Nanobody mutations at the interface with a carboxypeptidase regulatory-like domain

Target, the carboxypeptidase regulatory-like domain-containing protein of a Planctomycetaceae bacterium: MRRILNVTMLASGLLFLSLGCEPPSNAPELGEVTGVVTLDGEPLTDATVQFDPDSAIRSQGQTDKSGRYELLYQGKVKGAVLGRHIVMISKISEDSRYGHHEFLPERYWREPTLRREVKAGKNVINLELTSDPSPDSE

Starting binder, a 118-residue nanobody: QVQLVESGGGLVRPGGSLRLSCAASGSISSFWVLGWYRQAPGKQRELVARIIGETSTYYADSVKGRFTISRDNAKNAVYLQMNSLKPEDTAVYYCNAYYPLASSPDYWGQGTQVTVSS

Predicted starting complex, target first:
């Protein structure tokens, strides 16, 4: 009887482990990210901007008529996790004669080469894209 | 929308291997970004591996050289080959997918437990 009770107490401890398998109580620390995207010096409108971090879940945003974007973490919270990110930019052509296809060079979305760091606080990160095959300049 | 179902988790000894599979409902073209994340008790979910397009892969430093991500477009699937497993690799592993060419949500599987223990 006593040994069974002791085993039950150990099982209760295991139950605490399964119930106490809590996710982190805090969201990751985020830095706010805004900026402007240009293509060949002109604002790039209606483009999707992805910041895909080395360690955590991505943030994304859409550029407006001025080419401005703001990142949302998981679609809801302003910002992106701190640290290095692979940056992808995409814009799908809607020309019905040719169907839907990616407007930008593949180095911006299929074979991404852009890297940016997000720091605590506010980050203004402008993305100056080029349409020619030259190396991406920042 | 897209549903993701993981399989292949389990209990394995240190030094062992596992292969995780993730099957997607519907068509996942080569444009989708696919990945594996993991979450250990009391820790935040972390990226393990990512594949962009057909050939662009990224690995967390802690798994480089031991884990390999791959995709099979014909089977609508993504895999994680895990070799030389360590107790530190114990976690729930989640399949993730998102479509990078437009604003889209992340899609997550339910997770599969991997336990590396003597």
């Amino acid at each position: 009887m006593r040994r069974i009770l002791n085993v039950t107490m150990l099982a209760s401890g295991l139950l605490f482990l399964s119930l106490g398998c809590e996710p982190p109580s805090n969201a990751p620390e985020l830095g706010e990210v805004t900026g402007v995207v240009t293509l060949d010096g002109e604002p790039l409108t209606d483009a999707t901007v992805q910041f895909d971090p080395d360690s955590a879940i991505r943030s994304q945003g859409q550029t407006d008529k001025s080419g401005r974007y703001e990142l949302l973490y998981q679609g809801k919270v302003k910002g992106a996790v701190l640290g290095r990110h692979i940056v992808m930019i995409s814009k799908i052509s809607e020309d019905s004669r040719y169907g839907h296809h990616e407007f930008l060079p593949e180095r911006y979305w299929r074979e991404p080469t852009l890297r940016r760091e997000v720091k605590a606080g506010k980050n203004v990160i402008n993305l100056e894209l080029t349409s020619d095959p030259s190396p991406d300049s920042e | 929308q897209v549903q993701l179902v993981e399989s292949g988790g389990g209990l394995v000894r240190p030094g062992g291997s596992l292969r995780l599979s993730c099957a997607a409902s519907g068509s996942i073209s080569s444009f989708w970004v696919l990945g594996w994340y993991r979450q250990a008790p009391g820790k935040q979910r972390e990226l393990v591996a990512r594949i962009i397009g057909e050939t662009s892969t990224y690995y967390a430093d802690s798994v480089k050289g031991r884990f390999t991500i791959s995709r099979d477009n014909a089977k609508n699937a993504v895999y994680l080959q895990m070799n030389s497993l360590k107790p530190e690799d114990t976690a729930v592993y989640y399949c993730n997918a998102y479509y990078p060419l437009a604003s889209s949500p992340d899609y997550w599987g339910q997770g599969t437990q991997v336990t590396v223990s003597s």

All structures and binding effects here are computed, not measured. Numbering is sequential along each chain, with no antibody scheme, and target residues are always marked as such.

The site spans several strands and their adjoining loops. On the strands, binder R50 in CDR2 and Y98 in CDR3 both engage target D52. The framework meets the loop around target S55 and I57, while CDR1 and CDR2 reach target W109 to P112. Each mutant is built on and compared with the reference, the best design so far.

The S104G mutant is predicted to bind far worse than the starting reference. S104, in CDR3, makes backbone hydrogen bonds with target R58 and Q60. Glycine may loosen the loop, but the mutant cannot be placed reliably, so no contacts confirm this.

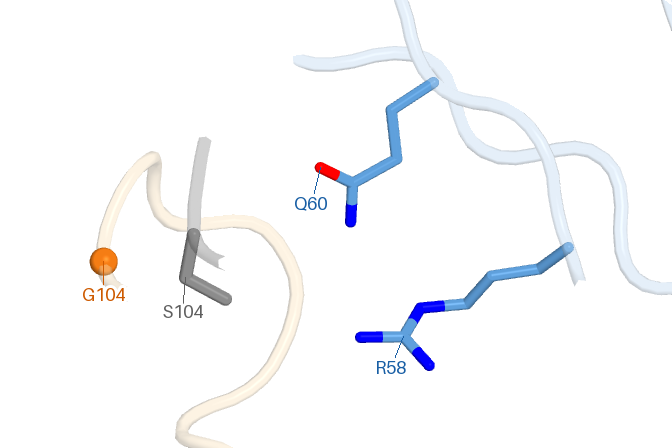
S104G beside target R58 and Q60, with the old side chain in gray, the new in orange and target residues in blue. These views use one predicted model apiece and draw its polar contacts as dashes; the text counts only contacts that most of the models share.

Predicted affinity following Y58W turns out much lower. Y58, in CDR2, has no consistent contact with the target, and the tryptophan mutant finds no convincing binding position. The larger ring may not fit.

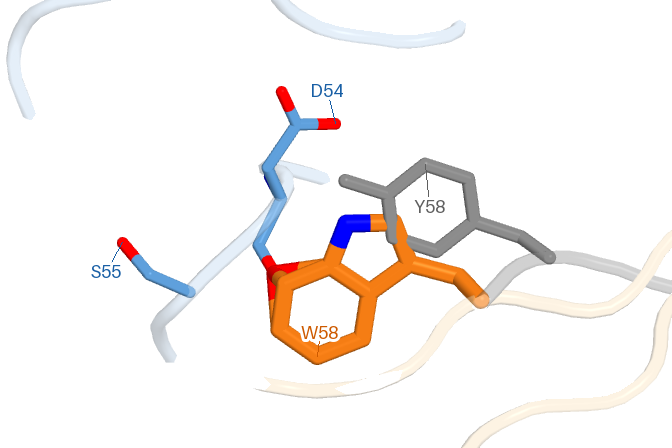
Y58W with target D54 and S55.

If the binder acquires R50Y, the complex is expected to be far less stable. R50 forms a salt bridge with target D52 and a hydrogen bond to the backbone of target P53. Tyrosine lacks the positive charge, which may be why no dependable complex emerges.

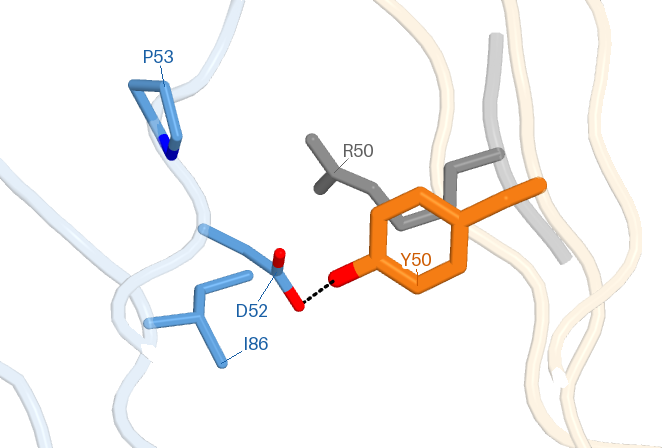
R50Y with target D52, P53 and I86.

Y58N leaves the nanobody a stronger predicted binder. Unlike tyrosine, asparagine settles against target I86, although binder Y98 loses contact with target M88. Together with Y58W, this suggests that a smaller side chain fits better here. Y58N enters the reference.

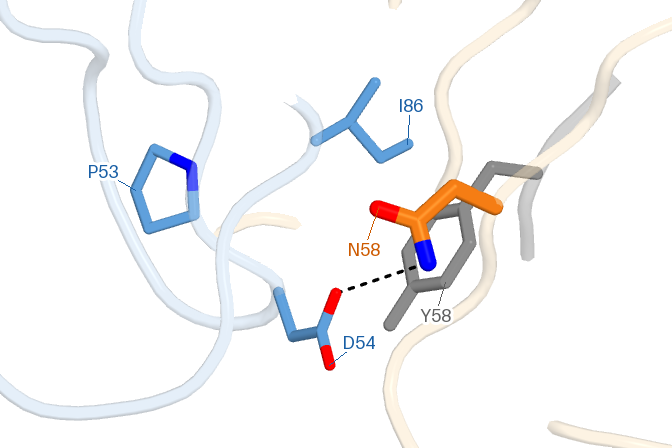
Y58N with target P53, D54 and I86.

Modelled binding under R50G is severely impaired. Glycine removes the side chain that holds target D52 and P53, and the binder's placement becomes uncertain. Since both a large and a minimal neutral replacement fail, arginine's charge and hydrogen bonding are probably what matter.

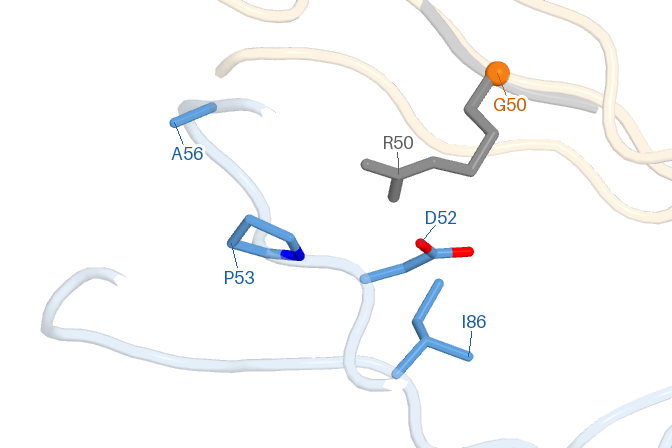
R50G laid onto the reference pose, with target D52, P53, A56 and I86.

Against the reference, S56A is predicted to be worse. S56, in CDR2, only grazes target E111, and alanine keeps no regular contact. Binder Q44 also loses its hydrogen bond to the backbone of target N26. A hydroxyl may suit the nearby carboxylate better than a methyl does.

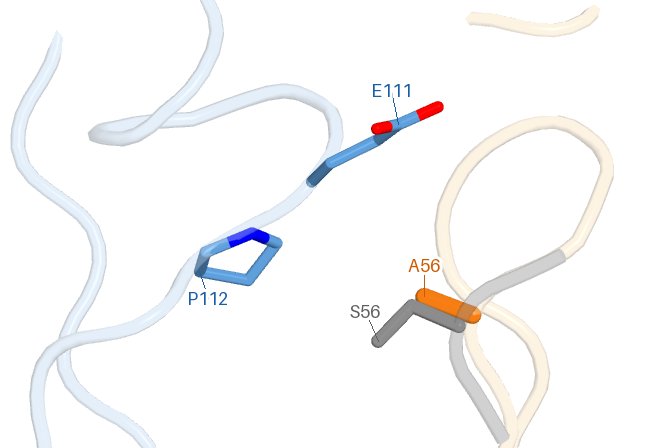
S56A with target E111 and P112.

With S104G now made on the Y58N reference, computed affinity comes out higher. The backbone hydrogen bonds with target R58 and Q60 survive, and binder L101 gains one with target S90. Glycine may let CDR3 settle more closely. S104G is carried forward. Only Y58N separates this mutant from the earlier S104G mutant, so one mutation can reverse the predicted effect of another.

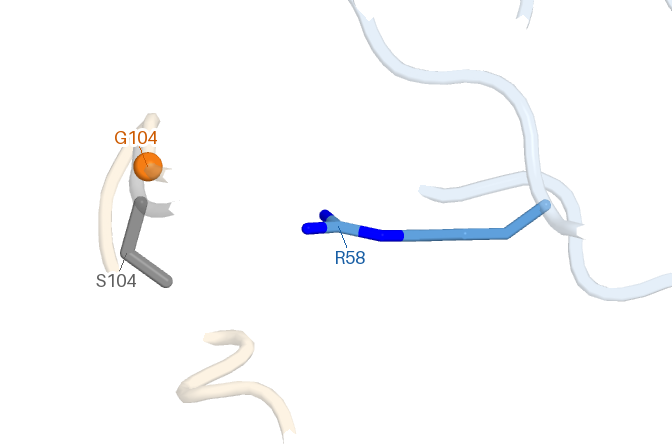
S104G with target R58.

Adding S103G is expected to make the complex less stable. S103 lightly touches target T48, Q60 and Q62. Glycine makes a backbone hydrogen bond with target T48, and binder L101 and A102 gain contacts with target E102 and I92, respectively. However, binder I52 leaves target M88, and L101 loses both its packing and its hydrogen bond with target S90. These losses apparently outweigh the gains.

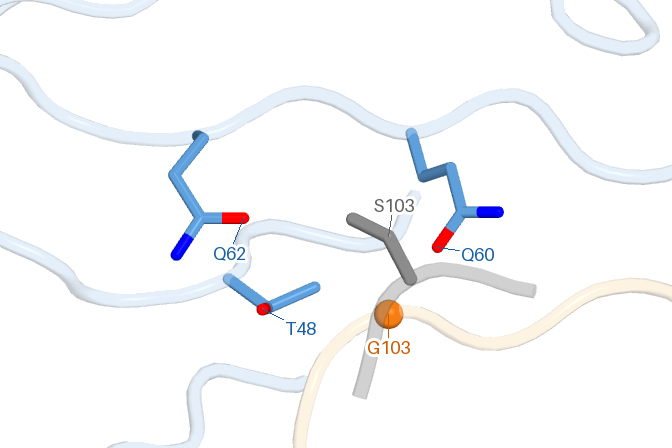
S103G with target T48, Q60 and Q62.

Y98F makes for a weaker predicted binder. Y98 lies against target Q50, D52 and R58 and hydrogen-bonds to that aspartate. Phenylalanine still touches target D52 and R58 and trades target Q50 for M88, which binder I52 no longer contacts. The missing hydroxyl and its hydrogen bond are the likeliest cause.

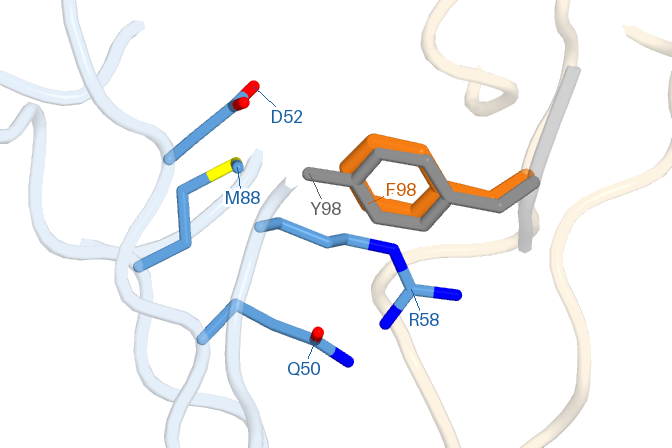
Y98F with target Q50, D52, R58 and M88.

Under V33H, predicted binding is greatly impaired. V33, in CDR1, rests on target M88, which histidine only brushes. Binder I52 also loses target M88, and Y98 parts from target D52. New contacts elsewhere, including a salt bridge from R50 to target D54, do not compensate. A larger, polar ring seems to disrupt this hydrophobic patch and its surroundings.

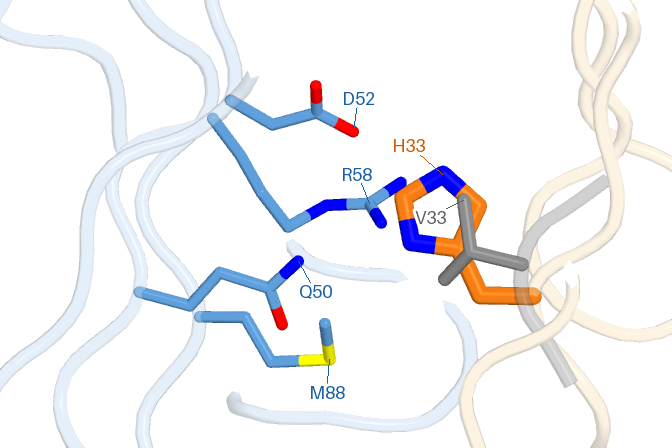
V33H with target Q50, D52, R58 and M88.

The Y98L mutant is computed to be far worse than the reference. Leucine retains target Q50 and R58 but loses target D52 altogether. Binder L47, P100 and L101 also give up interactions, while R45 and N96 gain some. The milder result with phenylalanine suggests that the aromatic ring contributes as well as the hydroxyl.

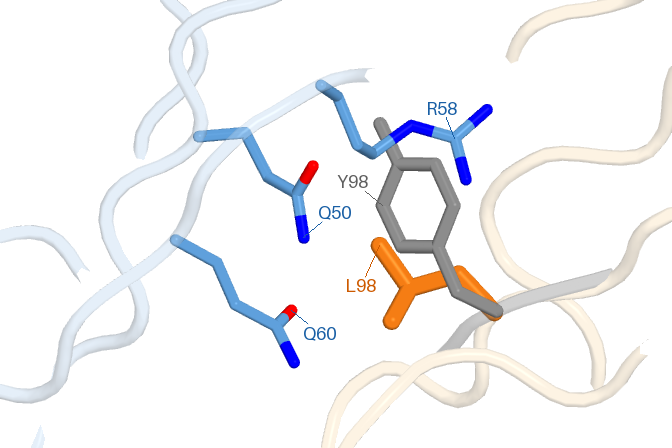
Y98L with target Q50, R58 and Q60, the old binder laid onto the new pose.

Affinity following G53E with D106K is predicted to be much lower. In the reference, G53 skims target R110 and E111, and D106 forms a salt bridge with target R58. The double mutant has no trustworthy placement. Lysine could repel that arginine and glutamate could crowd CDR2, but their effects are not separated here.

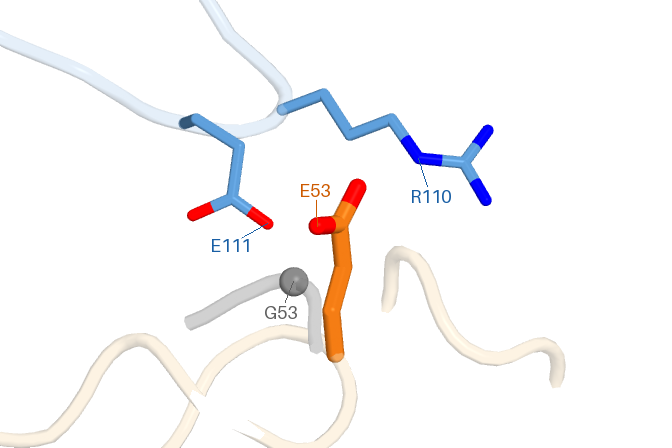
G53E laid onto the reference pose, with target R110 and E111.

With G53A alone, the complex is expected to be much less stable. Alanine loses glycine's faint contact with target R110 and E111, and the salt bridge from binder E54 to target R110 breaks. CDR3 contacts shift too: L101 gains target Q50, M88 and I89, while Y98 no longer lies against target D52. Even a methyl group may distort this part of CDR2.

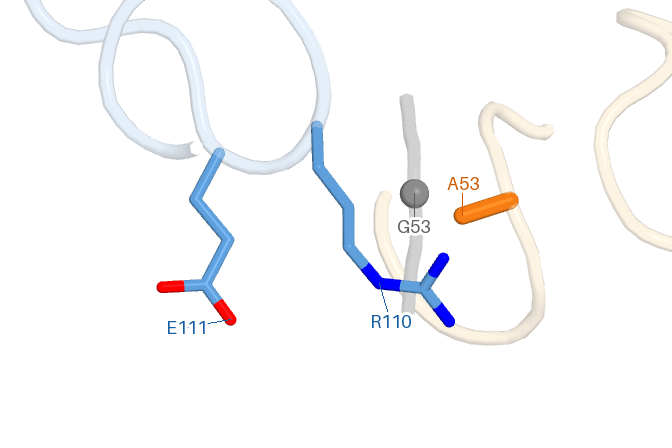
G53A with target R110 and E111.

G53Y leaves a far weaker binder in the prediction. Tyrosine makes fuller contact with target R110 than glycine does, but binder E54 again loses its salt bridge, and P100 loses a backbone hydrogen bond with target S90. As small and large replacements both hurt, the position probably needs glycine's compactness or backbone freedom.

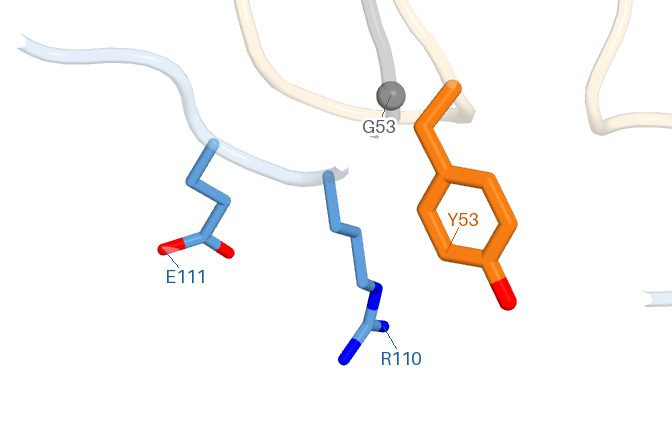
G53Y with target R110 and E111.

Binding under F31M with Y98R is predicted to suffer badly. F31 contacts target W109 and R110, and methionine keeps only the tryptophan. R98 forms a salt bridge with target D52 but brings its positive charge close to target R58, and CDR3 loses backbone hydrogen bonds with target Q50 and S90. Repulsion is plausible, although neither mutation is tested alone.

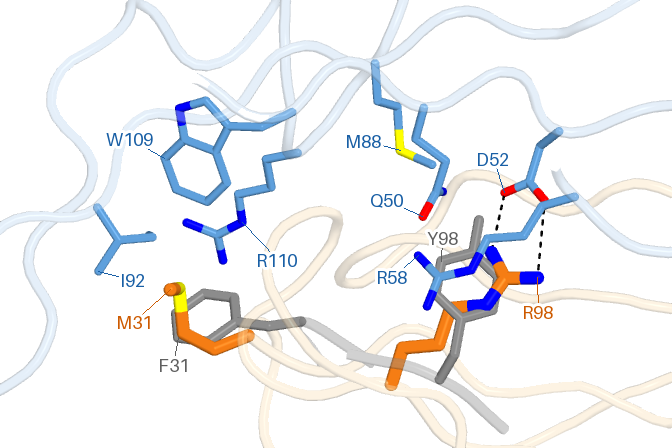
F31M and Y98R with target Q50, D52, R58, M88, I92, W109 and R110.

Relative to the reference, T55Y is modelled as far worse. T55 hydrogen-bonds to target E111, whereas tyrosine holds it through a backbone hydrogen bond. Binder E54 loses its salt bridge with target R110, and L47 its backbone pairing with target S55. Despite gains such as a salt bridge from binder D61 to target R84, the bulky ring appears to shift the binder unfavorably.

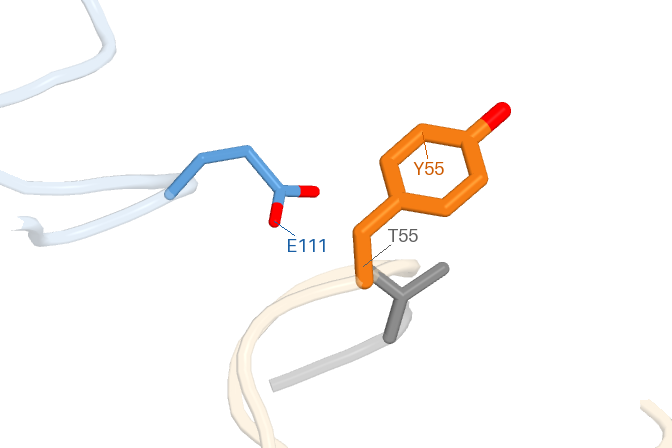
T55Y with target E111.

Predicted affinity after F31E with L101H turns out higher. E31 keeps phenylalanine's contact with target W109 but not with target R110. Like leucine, H101 lies against target S90 and W109, and it adds contact with target I92 and hydrogen bonds to target S90 and E102. Its backbone hydrogen bond moves from target S90 to T48, and binder P100 loses its own with target S90. Histidine's mix of ring surface and polar atoms plausibly suits this partly polar patch, but the gain belongs to the pair. Both mutations enter the reference.

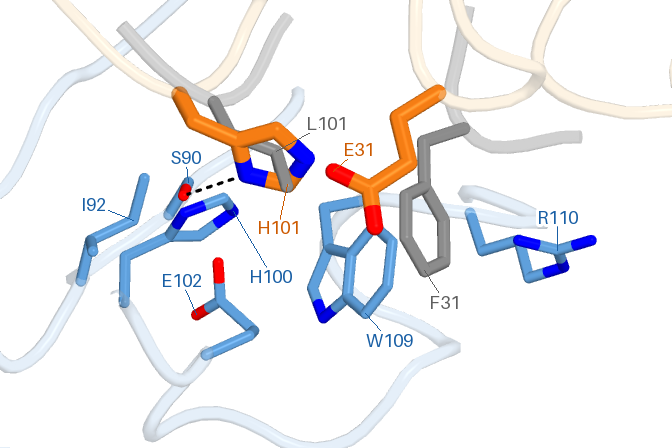
F31E and L101H with target S90, I92, H100, E102, W109 and R110.

The best design overall carries F31E, Y58N, L101H and S104G. It is predicted to bind far better than the start, with a confidently modelled interface.

Final binder: QVQLVESGGGLVRPGGSLRLSCAASGSISSEWVLGWYRQAPGKQRELVARIIGETSTNYADSVKGRFTISRDNAKNAVYLQMNSLKPEDTAVYYCNAYYPHASGPDYWGQGTQVTVSS

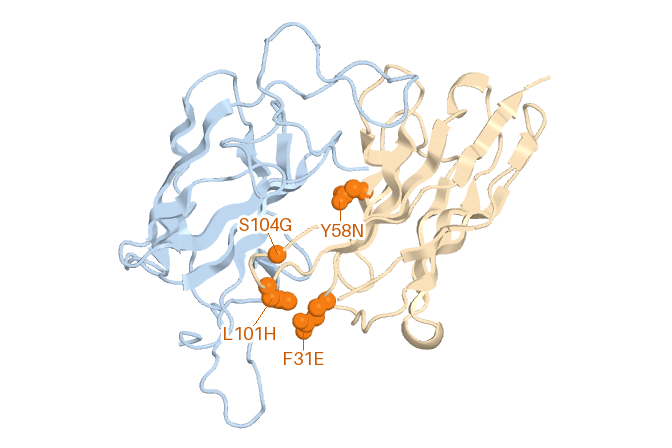
The final complex, with the target in pale blue, the binder in pale orange and side chains that differ from the start as orange spheres.

For this target, the predictions favor a binder anchored on target D52 by arginine at position 50 and tyrosine at 98, with hydrophobic V33 and I52 covering target M88. In CDR2 they favor glycine at 53, small hydroxyl-bearing side chains at 55 and 56, and compact asparagine at 58. In CDR3 they favor serine at 103, glycine at 104 once N58 is present, and histidine at 101 together with glutamate at CDR1 position 31. The final model also keeps D106 paired with target R58, and framework Y37, L47 and W108 against the target loop from D54 to I57, though none of these is mutated alone.

The predictions argue against removing the charge at binder position 50 or the ring or hydroxyl at 98, adding a side chain at 53, and placing bulky rings at 33, 55 or 58. They also caution against new contacts that come at the expense of those with target D52 and M88.